Variants of a minibinder against bacterial ribosomal protein bL21

A tyrosine near the start of the chain offers both an aromatic ring and a hydroxyl group at this site on bL21, a protein of the bacterial large ribosomal subunit. The rest of the site consists of strands and loops that mix aliphatic side chains with charged and polar ones.

Target sequence: MYAVIKTGGKQYKVQPNDLVEVERIKGEPGTKIVFGEVLAIGDTGKIEVGSPFIKDSSVEAEIVDQYRGEKLTVFKMKRRKSYRRKKGHRQEITQVKINSIKN

Starting binder, 94 residues: GRLMREVTARIDLLQNTPAEDVSIKETARITRNYLNRARRMVEASNHKDAAEILSVIAKLLEKVDKAQRSGKHFKQIMIAILFFLQHELEILAQ

In silico complex, binder last:
């Protein structure tokens, strides 16, 4: 069984026991979370697609880690002016473990 | 394989395209092309789960038609359909 969830403006295909990196969600590692915006659920030979969300479904997960992702540096060095802007913005990422899909 | 990479790239493209900028006609056409190519790959295979994979592909083609006719939530539904196809392609590669 797998689900497609929407969180942080993006969609993710998830299965129980997956480790998934999503947009930052507040909480410490160990915090239980529930994704209520489920766009689709698939199982062997069966599919269900919401309009846009499947009613009375959810994905239960747990925060595993909080960190910043790979540095997104746009190299803006022109000769002298831009050399001091070497560091870019890093996106904030929450790693979650998918525990179960409730449908 | 090449189809898997195209499907993955299409998902990324759609994720980063505002819904109002998504062409319904073009997106449906491309998605049917992927589904038809996947169907032909499965039909040419001797995969043990081929019948189940083909059943899912047929259902996905129906959902493309429904999404195109409705136009409602089209982007989100099409991304879900492409994720389903990606999953079936993973099964086929096993």
């Amino acid at each position: 069984m797998y689900a497609v969830i929407k969180t942080g403006g993006k969609q993710y295909k998830v299965q129980p026991n997956d480790l998934v990196e999503v947009e930052r969600i507040k909480g410490e590692p160990g915090t239980k979370i529930v994704f209520g915006e489920v766009l689709a659920i698939g199982d062997t030979g069966k599919i269900e697609v919401g309009s846009p969300f499947i009613k009375d479904s959810s994905v239960e997960a747990e925060i595993v880690d909080q960190y910043r992702g790979e540095k997104l540096t746009v190299f803006k060095m022109k000769r002298r002016k831009s050399y001091r802007r070497k560091k870019g913005h890093r996106q904030e990422i929450t790693q979650v473990k998918i525990n179960s899909i409730k449908n | 394989g090449r189809l898997m990479r195209e499907v993955t790239a299409r998902i990324d493209l759609l994720q980063n395209t505002p819904a109002e900028d998504v062409s319904i006609k073009e997106t449906a056409r491309i998605t049917r092309n992927y589904l038809n190519r996947a169907r032909r790959m499965v039909e040419a295979s001797n995969h043990k789960d081929a019948a189940e994979i083909l059943s899912v592909i047929a259902k996905l083609l129906e959902k493309v038609d429904k999404a195109q006719r409705s136009g409602k939530h089209f982007k989100q539904i099409m991304i879900a359909i492409l994720f389903f196809l990606q999953h079936e392609l993973e099964i086929l590669a096993q």

The binder begins with helix 3 against target Gly45, Ile47 and Val49, while helix 4 covers a surface that includes target Tyr2, Val4, Gln11 and Lys13. All structures and effects on binding here are computed predictions, not measurements. Each candidate is made from the template, meaning the best design so far, and every change is in the binder.

1. F83Y and E88R, both in helix 4, are expected to reduce affinity sharply. In the template, binder Phe83 lies against target Val4, Gln11 and Lys13, and binder Glu88 grazes target Tyr2. The candidate cannot be placed reliably on the target, so contacts do not reveal whether the added hydroxyl or the reversed charge is responsible.

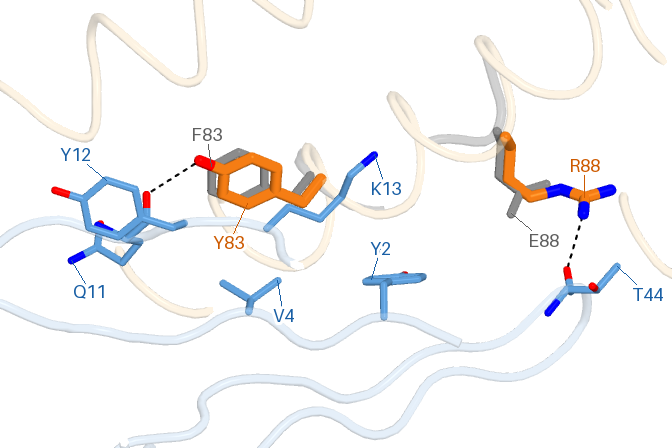
F83Y and E88R near target Tyr2, Val4, Gln11 and Lys13, with old side chains gray, new ones orange and target residues blue. Only one of the repeated predictions is pictured each time, with dashes for its possible hydrogen bonds; only those that persist from model to model count as bonds in the text.

2. With E52D and K63E in helix 3 and Q76D in helix 4, predicted binding is greatly improved. Binder Gln76 only skims the surface, whereas Asp76 forms a salt bridge with target Lys6, hydrogen bonds to Gln11 and rests against Leu39. Binder Asp52 also settles on target Thr44 and Gly45. The new charge pair is a likely contributor, though it is not tested alone. All three changes enter the template.

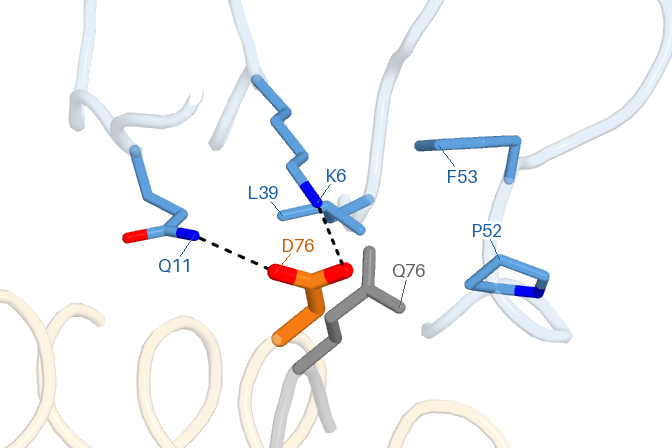
Q76D with target Lys6, Gln11 and Leu39.

3. D52T, V56Q and the loop change H73V reduce predicted binding. Binder positions 56 and 73 keep their partners, but Thr52 gives up most of the aspartate's contact with target Thr44 and Gly45. Binder Ser55 also loses its hydrogen bond to the target Gly45 backbone, suggesting a looser fit along this loop.

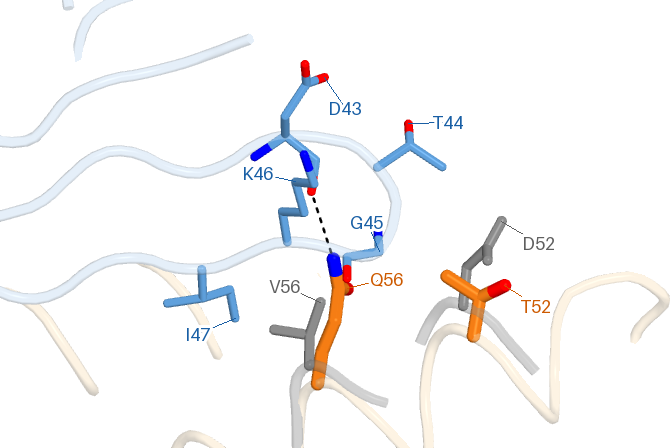
V56Q and D52T beside target Thr44, Gly45 and Ile47.

4. The helix 3 pair E63A and K66R is expected to enhance affinity. Binder Ala63 touches target Val49, as the glutamate did, and binder Arg66 makes only faint contact. Binder His73 and Ile77 gain contacts with target Phe53 and Val49, respectively. A small nonpolar group may suit the valine better than a carboxylate does. This candidate becomes the template.

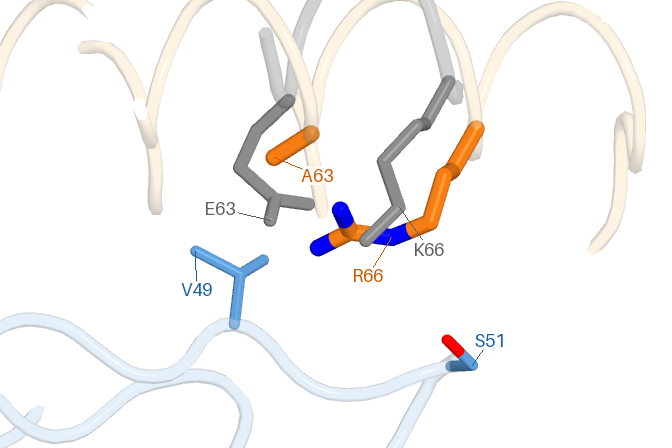
E63A and K66R with target Val49 and Ser51.

5. Predicted binding is reduced by R66V with F83V. Binder position 66 stays peripheral, while Val83 holds on to target Val4 and Lys13 but no longer reaches Gln11. Valine probably covers too little of the strand surface that the phenyl ring spans.

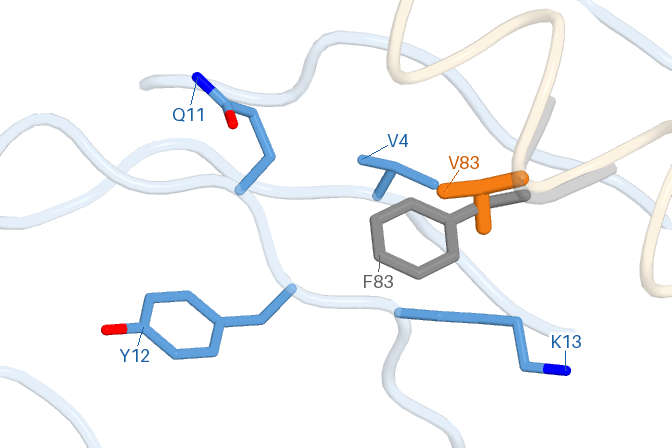
F83V against target Val4, Gln11 and Lys13.

6. Combining D52T, L60W and D76Q greatly reduces predicted binding, and no dependable bound arrangement emerges. Glutamine lacks the charge that pairs binder Asp76 with target Lys6, and tryptophan may be too bulky where binder Leu60 meets target Ile47. Neither effect can be separated from that of D52T.

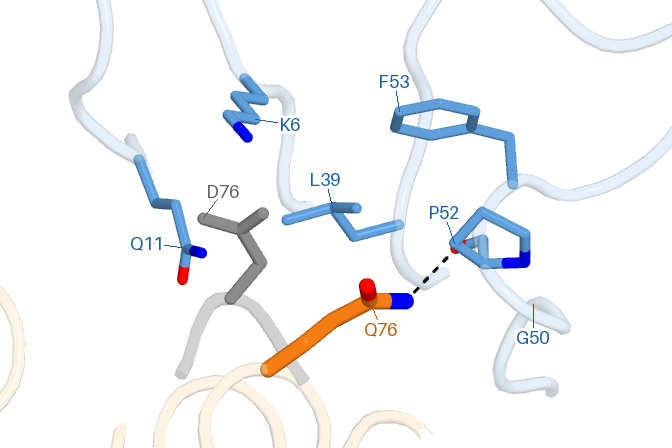
D76Q near target Lys6, Gln11 and Leu39.

7. Q15L in helix 1 and I77T in helix 4 bring a large drop in expected affinity. Binder Leu15 cannot make the glutamine's hydrogen bond to the target Gln11 backbone. The smaller, more polar binder Thr77 only brushes target Val49 and Pro52, where isoleucine sat closely. Either loss could matter.

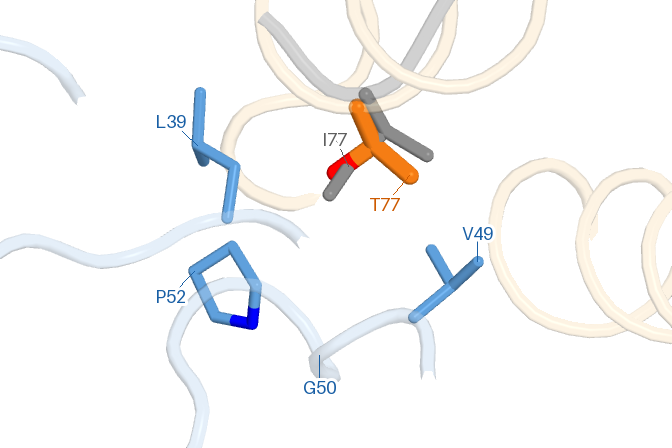
I77T beside target Val49, Gly50 and Pro52.

8. For L60M, D76Y and F83L together, predicted binding is strongly reduced. Binder Met60 and Leu83 retain the partners of the residues they replace. Binder Tyr76 still lies against target Lys6, Gln11 and Leu39, but without the salt bridge or hydrogen bond, which suggests that filling this space is not enough.

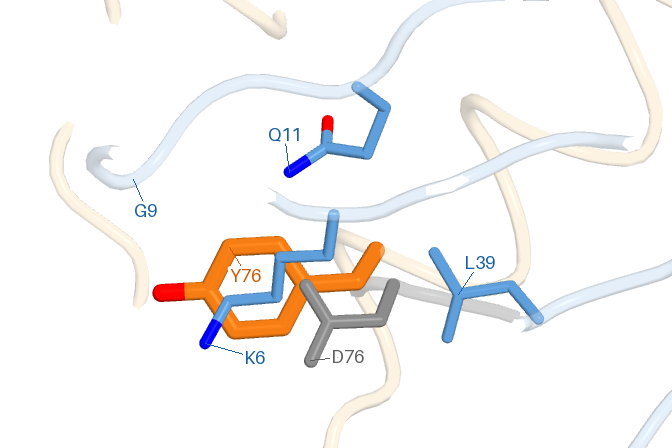
D76Y with target Lys6, Gln11 and Leu39.

9. A63E with D76E is expected to reduce affinity greatly. Binder Glu76 preserves the salt bridge to target Lys6, yet loses the hydrogen bond to Gln11 and the contact with Leu39. Its extra methylene may misplace the carboxylate. Binder Glu63 also returns a charge beside target Val49, and binder Ile77 loses its packing, so the cost may be shared.

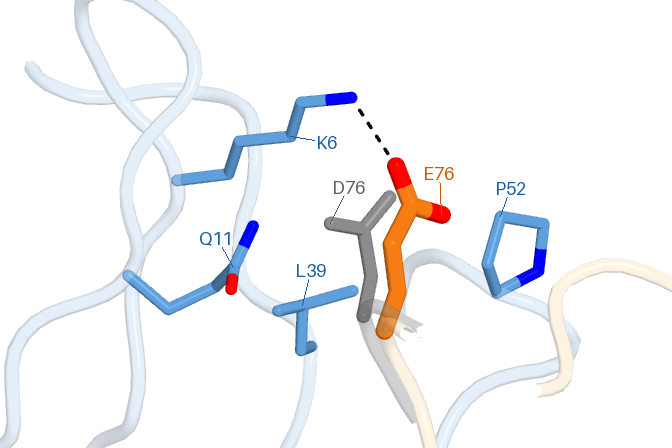
D76E near target Lys6, Gln11 and Leu39.

10. Predicted binding falls steeply with D76W and F84E. Binder Trp76 makes a backbone hydrogen bond with target Gln11 but no salt bridge to Lys6. Binder Glu84 hydrogen bonds to target Tyr2 while giving up the ring's contacts with Val4, Ile41 and Gly42. A carboxylate is probably costly to bury in this largely nonpolar patch.

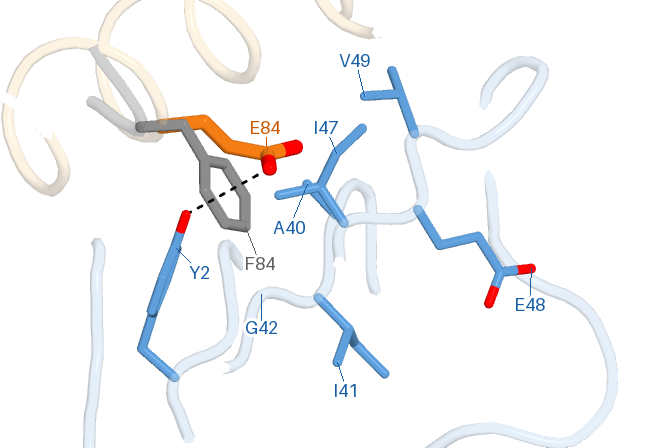
F84E among target Tyr2, Ala40, Ile41 and Ile47.

11. D76W paired with I77F reduces predicted binding. Both rings find contacts around target Pro52, but the salt bridge to target Lys6 disappears, and binder Ala63 parts from target Val49. The added packing apparently falls short of compensating. The loss is milder than in candidate 10, consistent with Glu84 carrying its own penalty there.

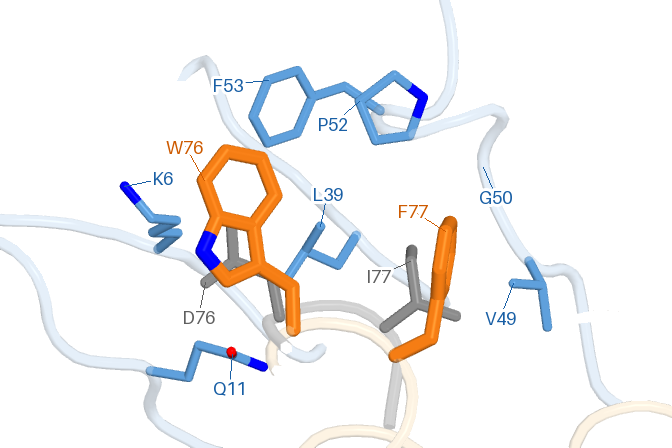
D76W and I77F with target Lys6, Leu39, Val49 and Pro52.

12. D52T, D76P and A80L are expected to reduce affinity severely. The modelled complex is too uncertain for its contacts to be read. Proline removes the charge at binder position 76 and may disturb helix 4, while leucine may not fit where binder Ala80 sits against target Val4.

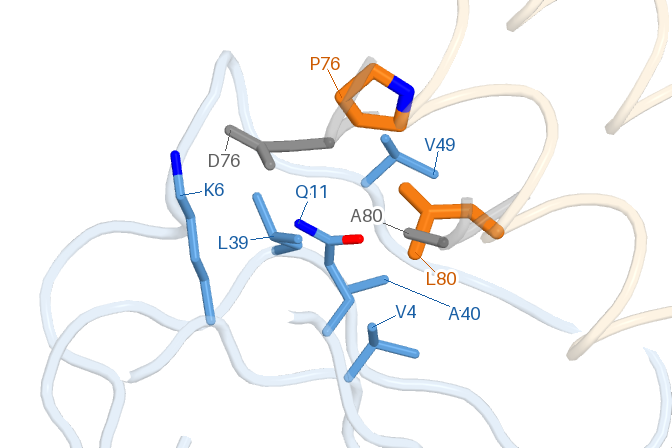
A80L and D76P near target Val4, Lys6 and Leu39.

13. With Q15E, D52E and D76E, predicted binding is greatly reduced. Binder Glu52 touches target Thr44 and Gly45, and binder Glu76 still pairs with target Lys6. However, binder positions 15 and 76 both lose their hydrogen bonds to target Gln11. As in candidate 9, the salt bridge alone seems insufficient.

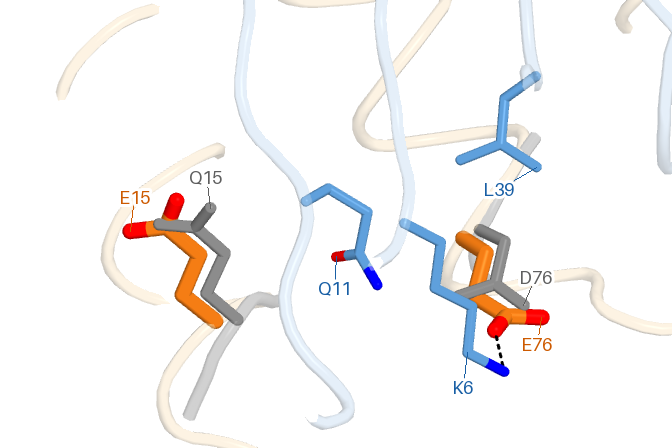
D76E and Q15E with target Lys6, Gln11 and Leu39.

14. A large reduction in predicted binding follows K59W and F83I. Binder Trp59 stays on target Ile47, and binder Ile83 meets target Val4, Gln11 and Lys13 as phenylalanine did. The contacts do not explain a loss of this size, although a branched side chain may fit the strands less well than a flat ring.

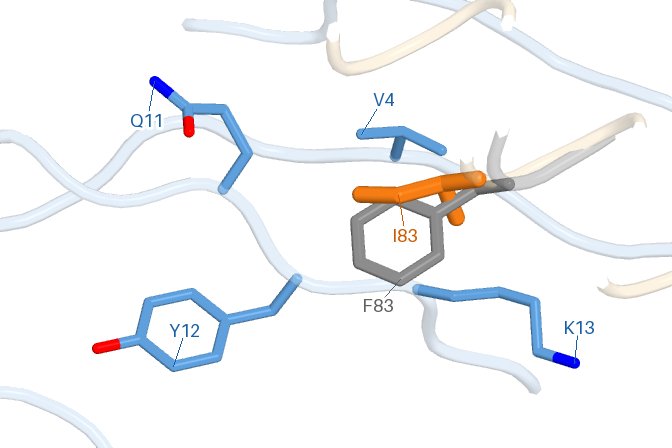
F83I against target Val4, Gln11 and Lys13.

15. K59Q and F84M improve predicted binding. Binder Lys59 simply leans on target Ile47, whereas Gln59 adds hydrogen bonds to the target backbone at Gly45 and Ile47. Binder Met84 keeps target Tyr2, Ala40, Ile41 and Ile47 covered, though not Val4 or Gly42. Helix 3 also gains contact with target Thr44 and Lys46. The benefit could come from the amide, the flexible methionine or both, and both are carried into the template.

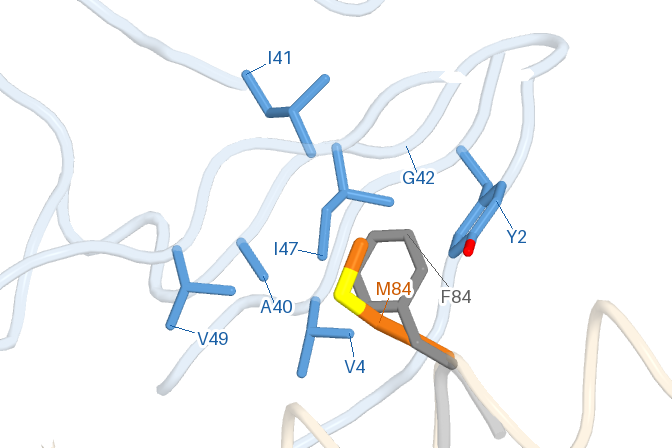
F84M among target Tyr2, Ala40, Ile41 and Ile47.

16. Predicted binding is essentially unchanged by S55L, I77V and Q86L. Binder Val77 maintains the contact with target Pro52, and binder position 86 has little contact to lose. Binder Leu55 forfeits the serine's hydrogen bond to target Gly45, which therefore seems dispensable here. The template is kept.

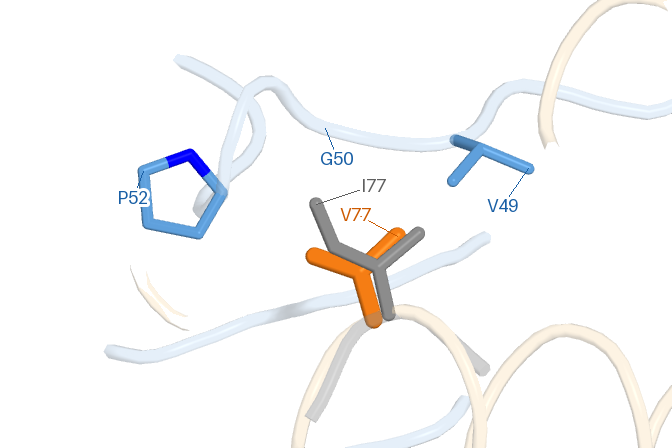
I77V beside target Val49, Gly50 and Pro52.

17. M84V with H87L leaves expected affinity about the same. Binder Val84 retains only target Tyr2 and Ile47, and binder Leu87 lies against target Tyr2 and Lys13 without the histidine's hydrogen bond. New hydrogen bonds from binder Gln86 to target Lys13 and from binder Glu88 to target Tyr2 may compensate. Neither change is carried forward.

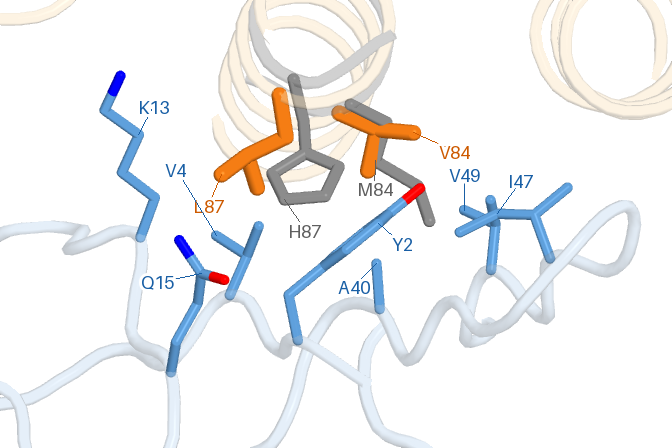
M84V and H87L with target Tyr2, Lys13 and Ile47.

18. Q59L and I77L have no clear effect on predicted binding, so the template stands. Binder Leu77 rests on target Pro52 as isoleucine does. Binder Leu59 stays against target Ile47 but makes neither backbone hydrogen bond, a reason not to credit those bonds alone for the gain in candidate 15.

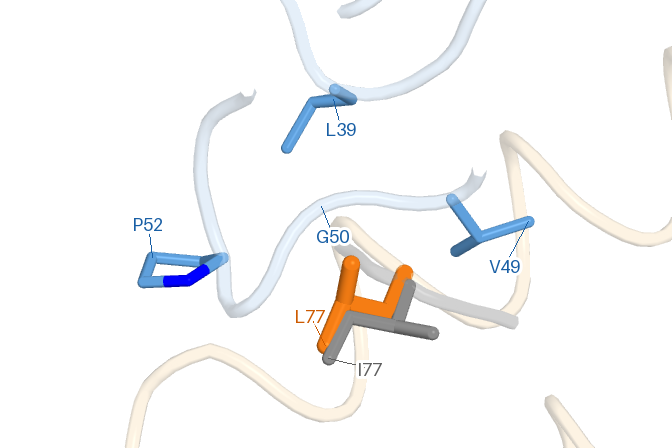
I77L near target Leu39, Val49 and Pro52.

19. D52S, H87K and E88K are expected to reduce affinity. Binder Ser52 has little hold on target Thr44 and Gly45, and binder Lys88 makes only glancing contacts. Binder Lys87 keeps target Tyr2 but loses both packing and hydrogen bonding with target Lys13, possibly through repulsion between like charges.

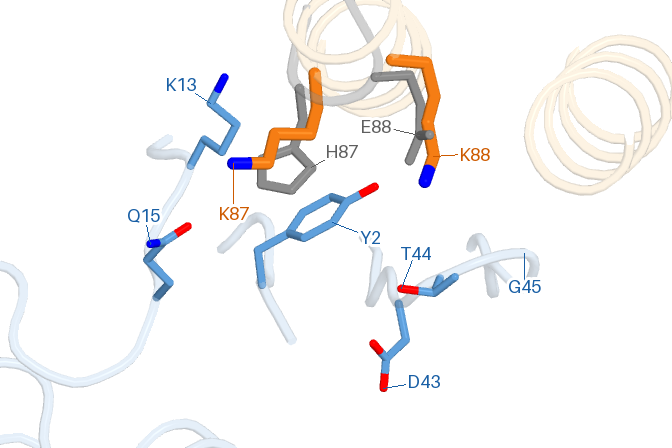
H87K and E88K near target Tyr2, Lys13 and Asp43.

Candidate 15 is the best design overall, with predicted binding greatly improved over the start and a confidently modelled interface. It carries E52D, K59Q, K63A, K66R, Q76D and F84M.

Final sequence: GRLMREVTARIDLLQNTPAEDVSIKETARITRNYLNRARRMVEASNHKDAADILSVIAQLLEAVDRAQRSGKHFKDIMIAILFMLQHELEILAQ

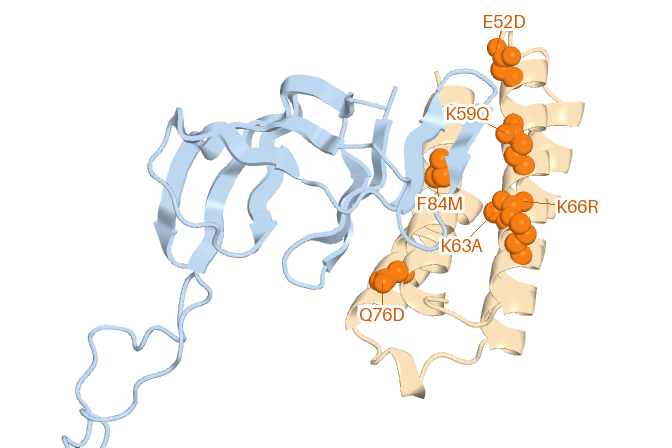
The final complex, with the target pale blue, the binder pale orange and side chains that differ from the start as orange spheres.

Because the changes come in groups, preferences at single positions are inferences. The predictions most consistently favor aspartate at binder position 76, where one short acidic side chain engages both target Lys6 and Gln11. Every candidate that replaces it fares worse, even with glutamate. They also favor binder Phe83 across target Val4, Gln11 and Lys13, binder Gln15 at the target Gln11 backbone, and binder Asp52 against target Thr44 and Gly45.

Around these positions, the predictions favor nonpolar side chains of modest size. Binder position 84 suits methionine and tolerates valine against target Tyr2 and Ile47, while binder position 77 accepts isoleucine, valine or leucine against target Pro52. Binder Leu60, Ala63 and Ala80 complete the packing, and either glutamine or leucine serves at 59. Changes to avoid in the binder, on the same predicted evidence, are a negative charge at 63 or 84, threonine at 77, lysine at 87, and much greater bulk at 59, 60 or 80.